# Designing a nanobody against a nuclear transport factor 2 family protein

The surface covered by this nanobody combines a cluster of aromatic side chains, a helix running into a loop, and several arginines. It belongs to a nuclear transport factor 2 family protein from Planctomycetota. All structures and effects on binding here are computed by a model, not measured.

Target sequence: MPLTPAQSQAFADRWYAAWNSHSIDAIMACYDERIEHSSPFIKRYNNSDDLALRGKPAVRDYFARALERNPTLRFDPMFVTTGLESVILVYRRMSGDLAAEIFFLSPEGLIARSVSHYG

Starting nanobody: QVQLVESGGGLVQAGGSLRLSCAASGSDIEKAVMGWYRQAPGKQRELVAAINAGGRTVYADSVKGRFTISRDNAKNTVYLQMNSLKPGDTAVYYCNLLLDPMDPESDYWGQGTQVTVSS

This is the structural model for those sequences.
């Protein structure tokens, strides 16, 4: 079933609320068990040429460390765009820098693959 | 290379005040998250206070109302004003500079300054 703009906005609101509450449990509730997460930083995090974190435990650890390292972390939403089964979120981080997320959603509406971008 | 030098620690009577300073070199703090952490003997390092580029602050519950974090970007320095000090505040206090919580190689620590609160 194709996503609607309203569904994408509702998803985005939940994702931002989860991160902005600093709740790792709420954040991970947005993610599928077989999540594959990639970003420009994953190579350094993995200390290898593998550019993806795979599975909910590995992604949970990575996100939990980010929350611990930045207790002031907050995302300021800007735009949401809708694909067939994917969403793009664009937001500002408190540094003023842009970030973007490409989320490919499972039929259950959970993030099955995510690609983070930083500006 | 980034260096952080803490100063202002020392021995103080309970109820007294101290002001810690952390001077950064090798990196501009303007866009960084700056933090103060402390570690007492036999305990894990814990957050005391953090301040982001936008001025948003977070404090540990144990220090709210008594400690104030501030930044002076022109002097590339962050401060911790500690009032109404208690023996439980005795610890080594560390300055932290964080550029990006998602980048595992973007945080820096000072060597620490000892604060001792006598009864």
């Amino acid at each position: 079933m194709p996503l609607t703009p309203a569904q994408s906005q509702a998803f985005a609101d939940r994702w931002y609320a989860a991160w902005n509450s600093h709740s790792i449990d709420a954040i991970m509730a947005c993610y599928d068990e077989r999540i594959e997460h990639s970003s420009p930083f994953i190579k350094r995090y993995n200390n290898s040429d593998d550019l993806a974190l795979r599975g909910k435990p590995a992604v949970r650890d990575y996100f939990a460390r980010a929350l611990e390292r930045n207790p002031t972390l907050r995302f300021d939403p800007m735009f949401v765009t809708t694909g067939l089964e994917s969403v793009i979120l664009v937001y500002r981080r408190m540094s003023g820098d842009l970030a973007a997320e490409i989320f490919f959603l499972s039929p259950e509406g959970l993030i099955a693959r995510s690609v983070s971008h930083y500006g | 290379q980034v260096q952080l030098v803490e100063s202002g620690g020392g021995l103080v009577q309970a109820g007294g005040s101290l002001r810690l300073s952390c001077a950064a070199s090798g990196s501009d703090i303007e866009k960084a998250v700056m933090g103060w952490y402390r570690q007492a003997p036999g305990k894990q390092r814990e957050l005391v206070a953090a301040i982001n580029a936008g001025g948003r602050t977070v404090y540990a519950d144990s220090v709210k109302g008594r400690f104030t974090i501030s930044r002076d970007n022109a002097k590339n320095t962050v401060y911790l004003q500690m009032n109404s000090l208690k023996p439980g505040d005795t610890a080594v206090y560390y300055c932290n500079l964080l550029l990006d919580p998602m980048d595992p190689e973007s945080d820096y620590w000072g060597q620490g300054t000892q604060v001792t609160v006598s009864s």

Residues are numbered sequentially along each chain, not by an antibody scheme. Of the nanobody's three binding loops, CDR3 places Met102 among the target's aromatics, CDR2 lies against target Pro71 and Thr72, and CDR1 pairs Lys31 with target Asp97. Each candidate carries mutations in the template, the best nanobody so far, which is initially the starting design.

1. Q: What does Ala50→His + Ser106→Gln do? A: The model finds this candidate far less likely to bind. In the template, Ala50 of CDR2 rests on target Pro71, while Ser106 of CDR3 only grazes target Arg69. Histidine may be too bulky beside that proline, but the candidate cannot be placed reliably, and neither mutation is tested alone.

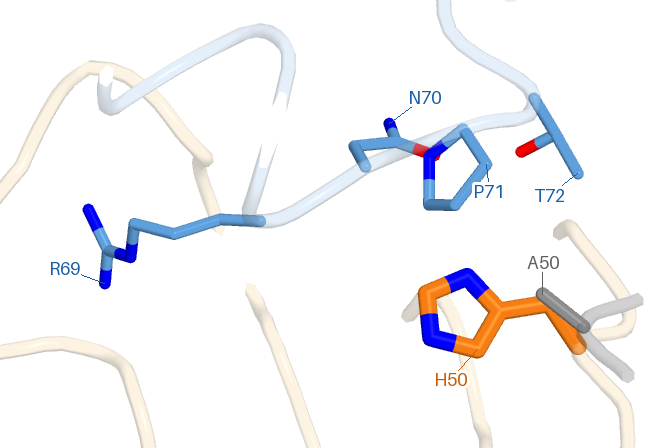
Ala50→His near target Arg69, Asn70, Pro71 and Thr72, with the old side chain gray, the new one orange and target residues blue. These views use one predicted model apiece and draw its polar contacts as dashes; the text counts only contacts that most of the models share.

2. Q: How does Leu98→His + Met102→Val + Pro104→Leu + Ser106→Lys fare? A: Predicted binding becomes much less likely. These CDR3 mutations replace the leucine against target Arg69 and Asn70, the methionine among the aromatics, the proline against target Arg44 and Tyr45, and a peripheral serine. Valine's shorter reach could matter, though no dependable structure emerges to show it.

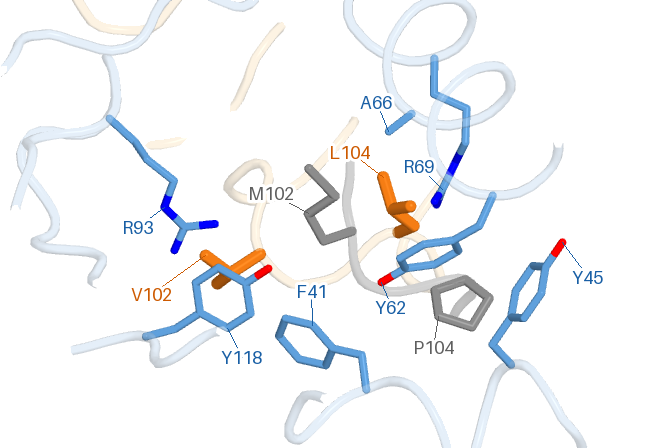
Met102→Val + Pro104→Leu, laid onto the template's pose, near target Phe41, Tyr45, Tyr62 and Tyr118.

3. Q: What follows from Asn52→Leu? A: By the model, the candidate is far less likely to bind. Asn52 in CDR2 lies against target Thr72 and Met94, and with leucine there the nanobody finds no convincing placement. The two side chains are similar in size, which suggests that polarity matters here.

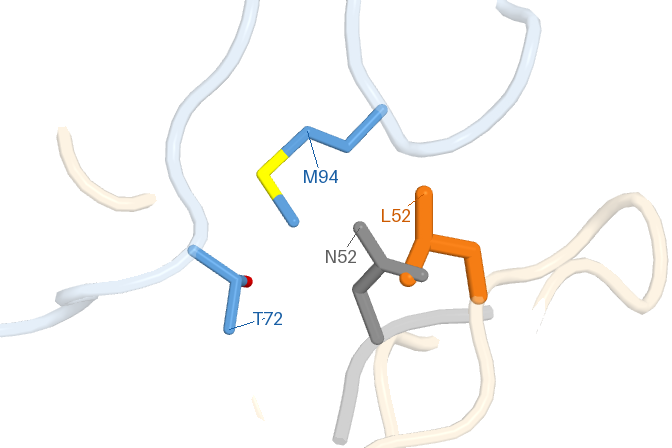
Asn52→Leu beside target Thr72 and Met94.

4. Q: What about Asp103→Tyr + Glu105→Gln? A: This pair makes binding much less likely in the model. Both CDR3 acids form salt bridges with target Arg44 in the template. Tyrosine still touches target Phe41 and hydrogen-bonds to the arginine, but glutamine makes no lasting contact. A neutral hydrogen bond is probably a poor exchange for two charge pairs.

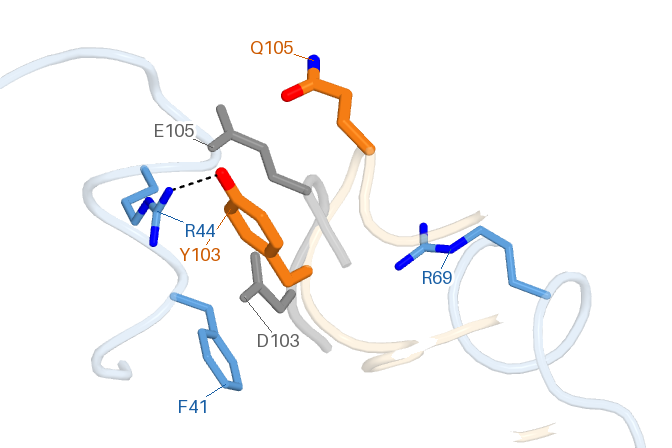
Asp103→Tyr + Glu105→Gln with target Phe41, Arg44 and Arg69.

5. Q: What is the effect of Asp100→Asn? A: The candidate is more likely to bind, by the model, and becomes the template. This CDR3 residue gives up its salt bridge with target Arg93 but lies against both that arginine and target Phe41. The backbone of binder Leu99 gains a hydrogen bond to the same arginine, and binder Lys31 reaches target Ser95. A neutral amide may be easier to bury beside an aromatic ring than a charge is.

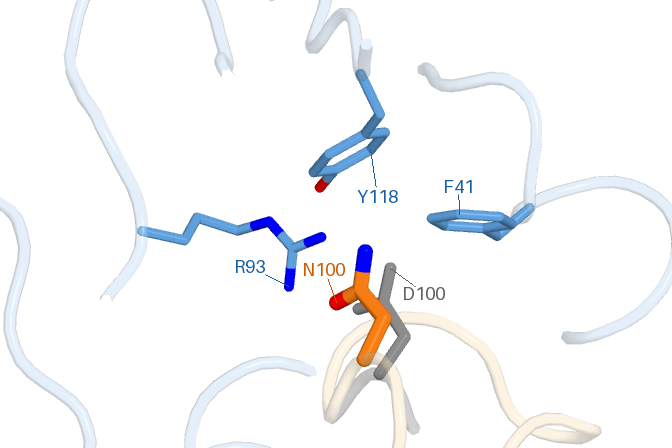
Asp100→Asn among target Phe41, Arg93 and Tyr118.

6. Q: Where does Leu98→Val + Met102→Phe lead? A: The model rates binding more likely, and both mutations are carried forward. Phe102 keeps methionine's contacts with target Trp19, Phe41, Tyr62, Ala66 and Tyr118, and adds Phe63, Leu73 and Phe75. Val98 stays on target Arg69 but leaves Asn70. Fuller occupation of this hydrophobic pocket is a plausible cause, although valine's share cannot be separated.

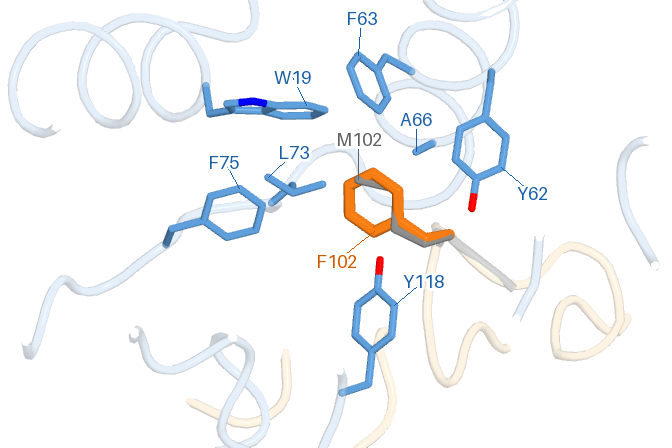
Met102→Phe among target Trp19, Tyr62, Phe63, Leu73 and Phe75.

7. Q: How does Asn52→Asp + Gly54→Ala + Leu99→Tyr + Asp107→Glu compare? A: It is predicted to be more likely to bind, so all four mutations enter the template. Asp52 stays against target Thr72 and Met94. Nearby, binder Arg56 hydrogen-bonds to the backbone of target Thr72 and rests on target Arg74 without their charges crowding, perhaps steadied by the new acid. Ala54 hardly touches the target, Tyr99 makes a backbone hydrogen bond to target Arg93, and Glu107 preserves the salt bridge with target Arg69. No single mutation can claim the gain.

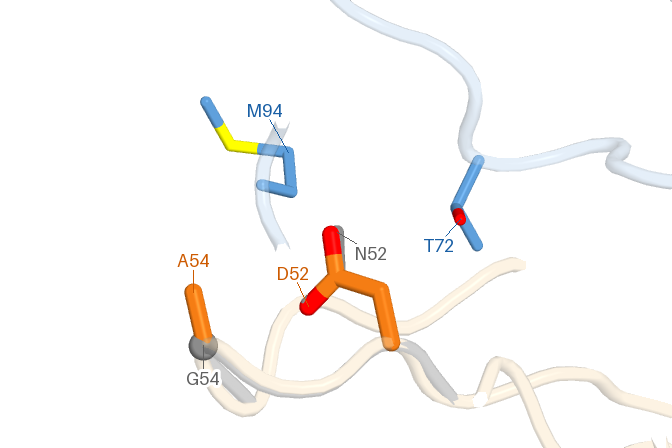
Asn52→Asp + Gly54→Ala beside target Thr72 and Met94.

8. Q: What happens with Pro101→His + Phe102→Trp? A: Binding is less likely, according to the model. His101 adds a hydrogen bond to target Asn70 and Trp102 adds one to target Tyr118. However, tryptophan loses phenylalanine's contacts with target Leu73 and Phe75 and its backbone hydrogen bond to Tyr62. The new polar contacts apparently fail to make up for the altered fit.

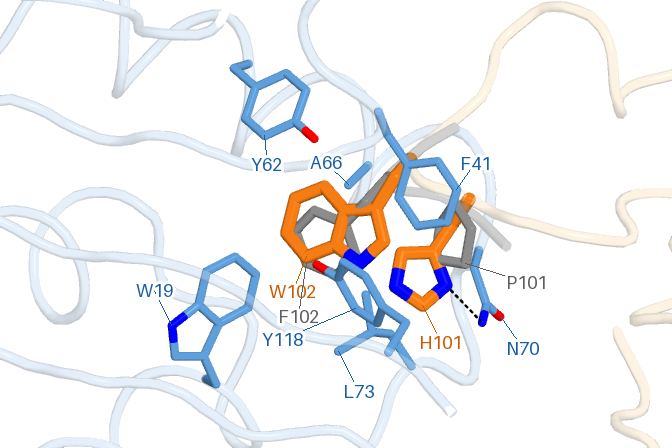
Pro101→His + Phe102→Trp with target Trp19, Tyr62, Asn70, Leu73 and Tyr118.

9. Q: And Val98→Ile + Phe102→Tyr? A: The model judges it far less likely to bind. Ile98 touches target Arg69 as valine does. Tyr102 reaches target Tyr118 but loses Phe63, Leu73, Phe75 and the backbone hydrogen bond to Tyr62. Its hydroxyl may be unwelcome in so nonpolar a pocket, though isoleucine could also contribute.

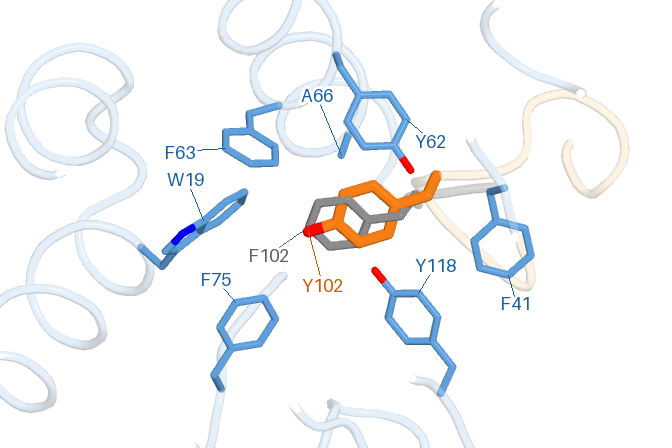
Phe102→Tyr among target Trp19, Tyr62, Phe63, Phe75 and Tyr118.

10. Q: What does Pro101→Ile do? A: The computed likelihood of binding falls sharply. Isoleucine retains proline's contacts with target Ala66, Asn70 and Leu73 and also leans on Arg69. Next door, binder Phe102 trades target Leu73 for Tyr118. Proline restricts the backbone, so it may hold CDR3 in a shape that seats the neighboring ring.

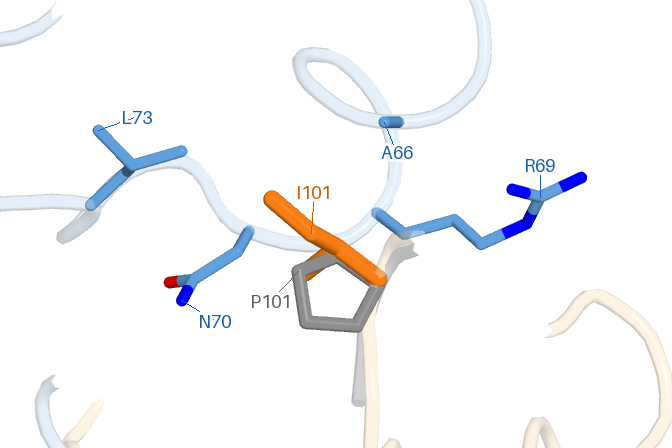
Pro101→Ile against target Ala66, Arg69, Asn70 and Leu73.

11. Q: How does Val98→Tyr fare? A: This candidate is much less likely to bind, by the model. Where valine simply touches target Arg69, tyrosine hydrogen-bonds to both Arg69 and Asn70. Meanwhile binder Val33 loses target Asn70, and binder Pro101 and Arg56 lose hydrogen bonds to target Arg69 and Thr72, respectively. The large ring seems to gain contacts at other residues' expense.

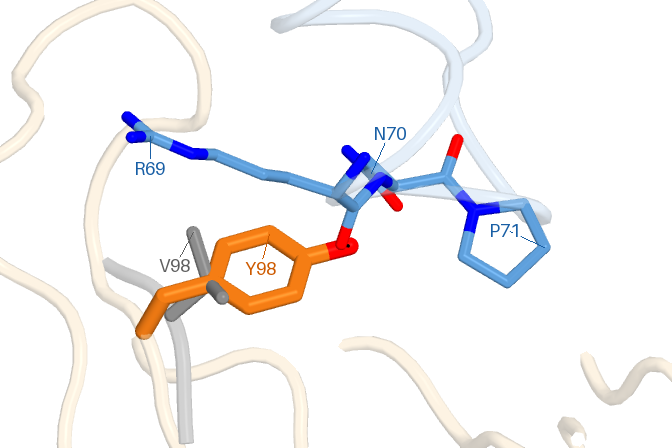
Val98→Tyr beside target Arg69, Asn70 and Pro71.

12. Q: What comes of Asp52→Met? A: In the model, binding becomes far less likely. Methionine keeps target Met94 but loses Thr72, and the positive charge of binder Arg56 again sits close to that of target Arg74. This supports the idea that a short acid helps organize this part of CDR2.

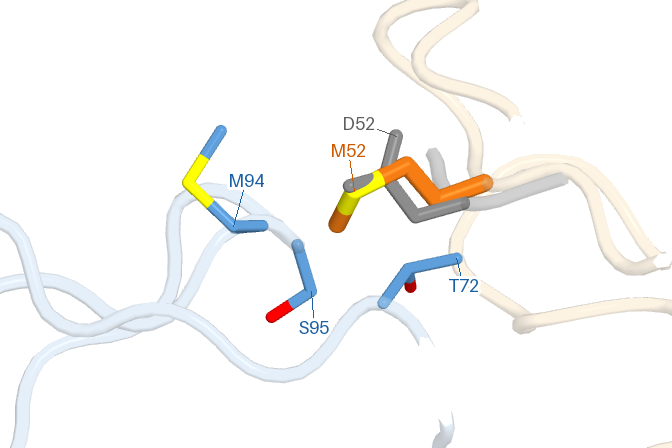
Asp52→Met near target Thr72, Met94 and Ser95.

13. Q: What about Asp52→Trp? A: The prediction is a candidate much less likely to bind. Tryptophan touches target Thr72 and Met94 just as aspartate does, but binder Ala50 leaves target Pro71 and binder Arg56 loses its hydrogen bond to target Thr72. Together with leucine and methionine, it suggests that hydrophobic side chains suit this position poorly.

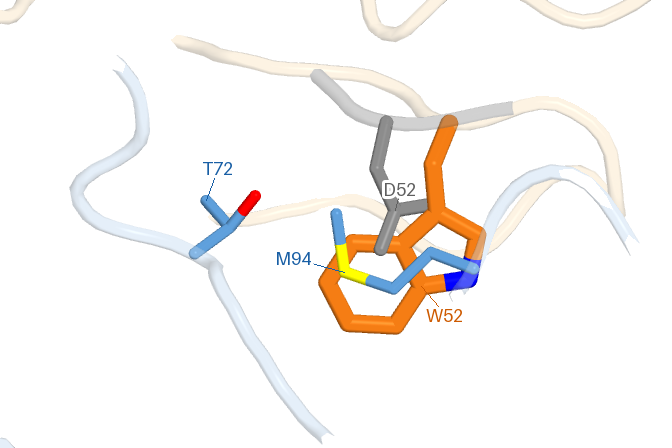
Asp52→Trp beside target Thr72 and Met94.

14. Q: What does Phe102→Trp do on its own? A: It leaves the nanobody less likely to bind, by the model. Contacts with target Leu73 and Phe75 disappear again, as does the backbone hydrogen bond to target Tyr62. With binder Pro101 intact, these losses trace to tryptophan, whose double ring is probably too large to sit as phenylalanine does.

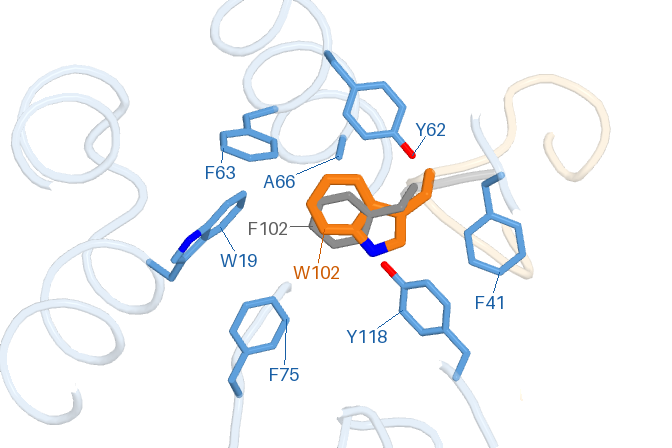
Phe102→Trp among target Trp19, Phe41, Tyr62, Phe63 and Phe75.

15. Q: What is the effect of Ile51→Thr? A: The model finds the candidate about as likely to bind, and the template stays unchanged. Either side chain at this CDR2 position only brushes target Thr72, so the change in polarity presumably matters little to the interface. A new contact between binder Ala54 and target Met94 brings no evident benefit.

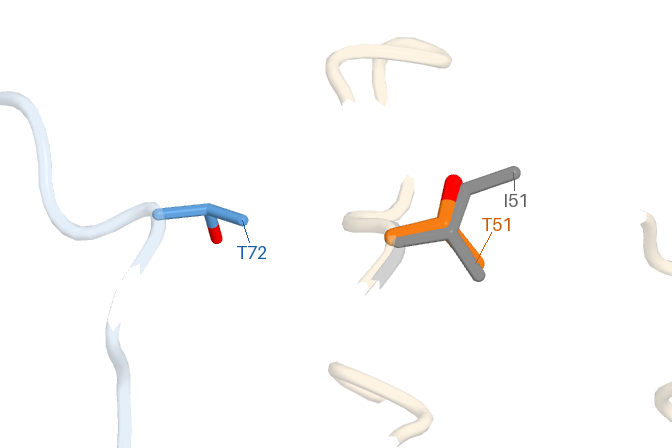
Ile51→Thr near target Thr72.

16. Q: How does Arg56→Tyr + Phe102→Ile compare? A: Binding is predicted to be far less likely. Tyr56 lies against target Thr72 and Arg74 but lacks arginine's hydrogen bond to the target backbone. Ile102 reaches only target Phe41, Tyr62 and Tyr118, leaving much of the pocket untouched. Either loss could account for the result.

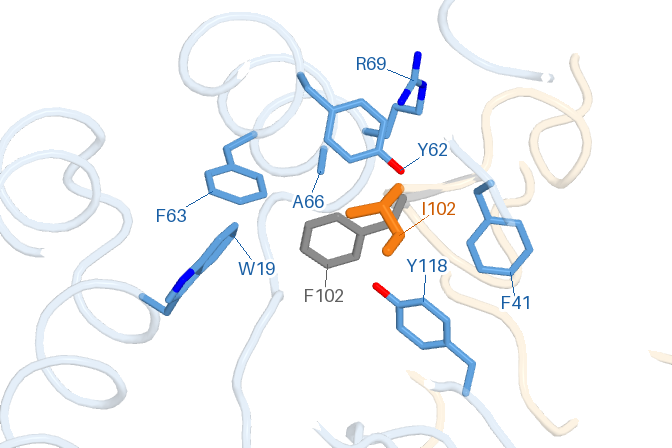
Phe102→Ile with target Trp19, Phe41, Tyr62, Phe63 and Tyr118.

17. Q: Where does Lys31→Ser + Val58→Asn + Val98→Glu + Phe102→Ile lead? A: The model considers this nanobody much less likely to bind. It also docks differently. Ser31 lacks lysine's salt bridge with target Asp97, and Asn58 leaves target Pro71 and Thr72 for the backbone of Ser95. Glu98 pairs with target Arg93, while Ile102 meets target Trp15, Trp19, Phe63, Phe75 and Glu101. With the whole arrangement shifted, no one mutation can be blamed.

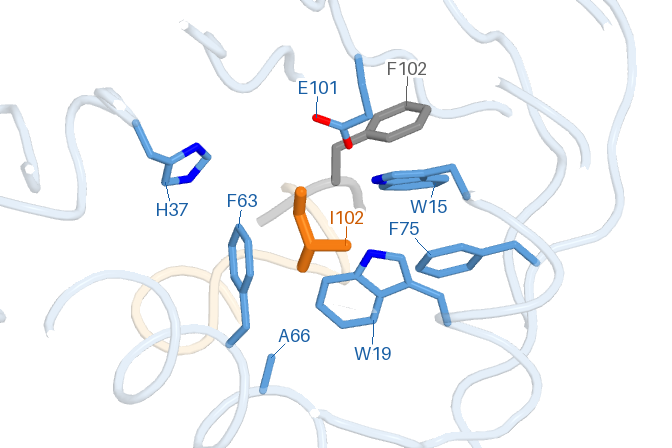
Phe102→Ile, with the template laid onto the new pose, near target Trp15, Trp19, Phe63, Phe75 and Glu101.

18. Q: What happens with Pro101→Val? A: By the model, the candidate is far less likely to bind. Valine preserves proline's contacts, so these do not explain the drop. As with isoleucine, binder Phe102 loses target Leu73 and binder Asp52 loses target Thr72, again suggesting that proline matters for loop shape.

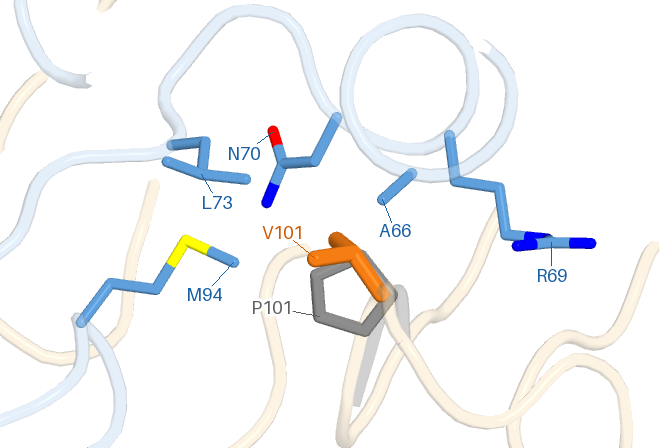
Pro101→Val with target Ala66, Arg69, Asn70 and Leu73.

The best design overall is candidate 7, which carries Asn52→Asp + Gly54→Ala + Leu98→Val + Leu99→Tyr + Asp100→Asn + Met102→Phe + Asp107→Glu. The model places it with confidence and finds it far more likely to bind than the starting nanobody.

Final nanobody: QVQLVESGGGLVQAGGSLRLSCAASGSDIEKAVMGWYRQAPGKQRELVAAIDAAGRTVYADSVKGRFTISRDNAKNTVYLQMNSLKPGDTAVYYCNLVYNPFDPESEYWGQGTQVTVSS

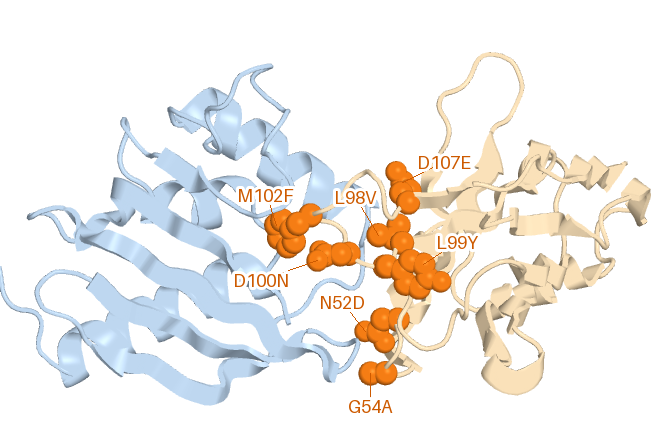
The final complex, with the target pale blue, the nanobody pale orange and side chains that differ from the start as orange spheres.

Against this target, the predictions favor a CDR3 with Phe102 in the aromatic pocket, a rigid Pro101 beside it and a neutral Asn100 against target Phe41 and Arg93. In CDR2 they favor a short polar residue at 52, aspartate in the best design, with Arg56 bonded to the backbone of target Thr72. Compact Val98 and Ala50 rest on target Arg69 and Pro71, respectively, while salt bridges join binder Lys31 to target Asp97 and binder Glu107 to target Arg69.

The predictions disfavor hydrophobic residues at binder position 52, tyrosine at 98, isoleucine or valine at 101, tryptophan at 102, and replacing the acids at 103 and 105 together. Tyrosine, isoleucine and valine at 102 also fare poorly, though only seen alongside other mutations. Extra bulk or new hydrogen bonds bring no predicted gain when they unseat the ring at 102 or loosen the hold on the target's loop.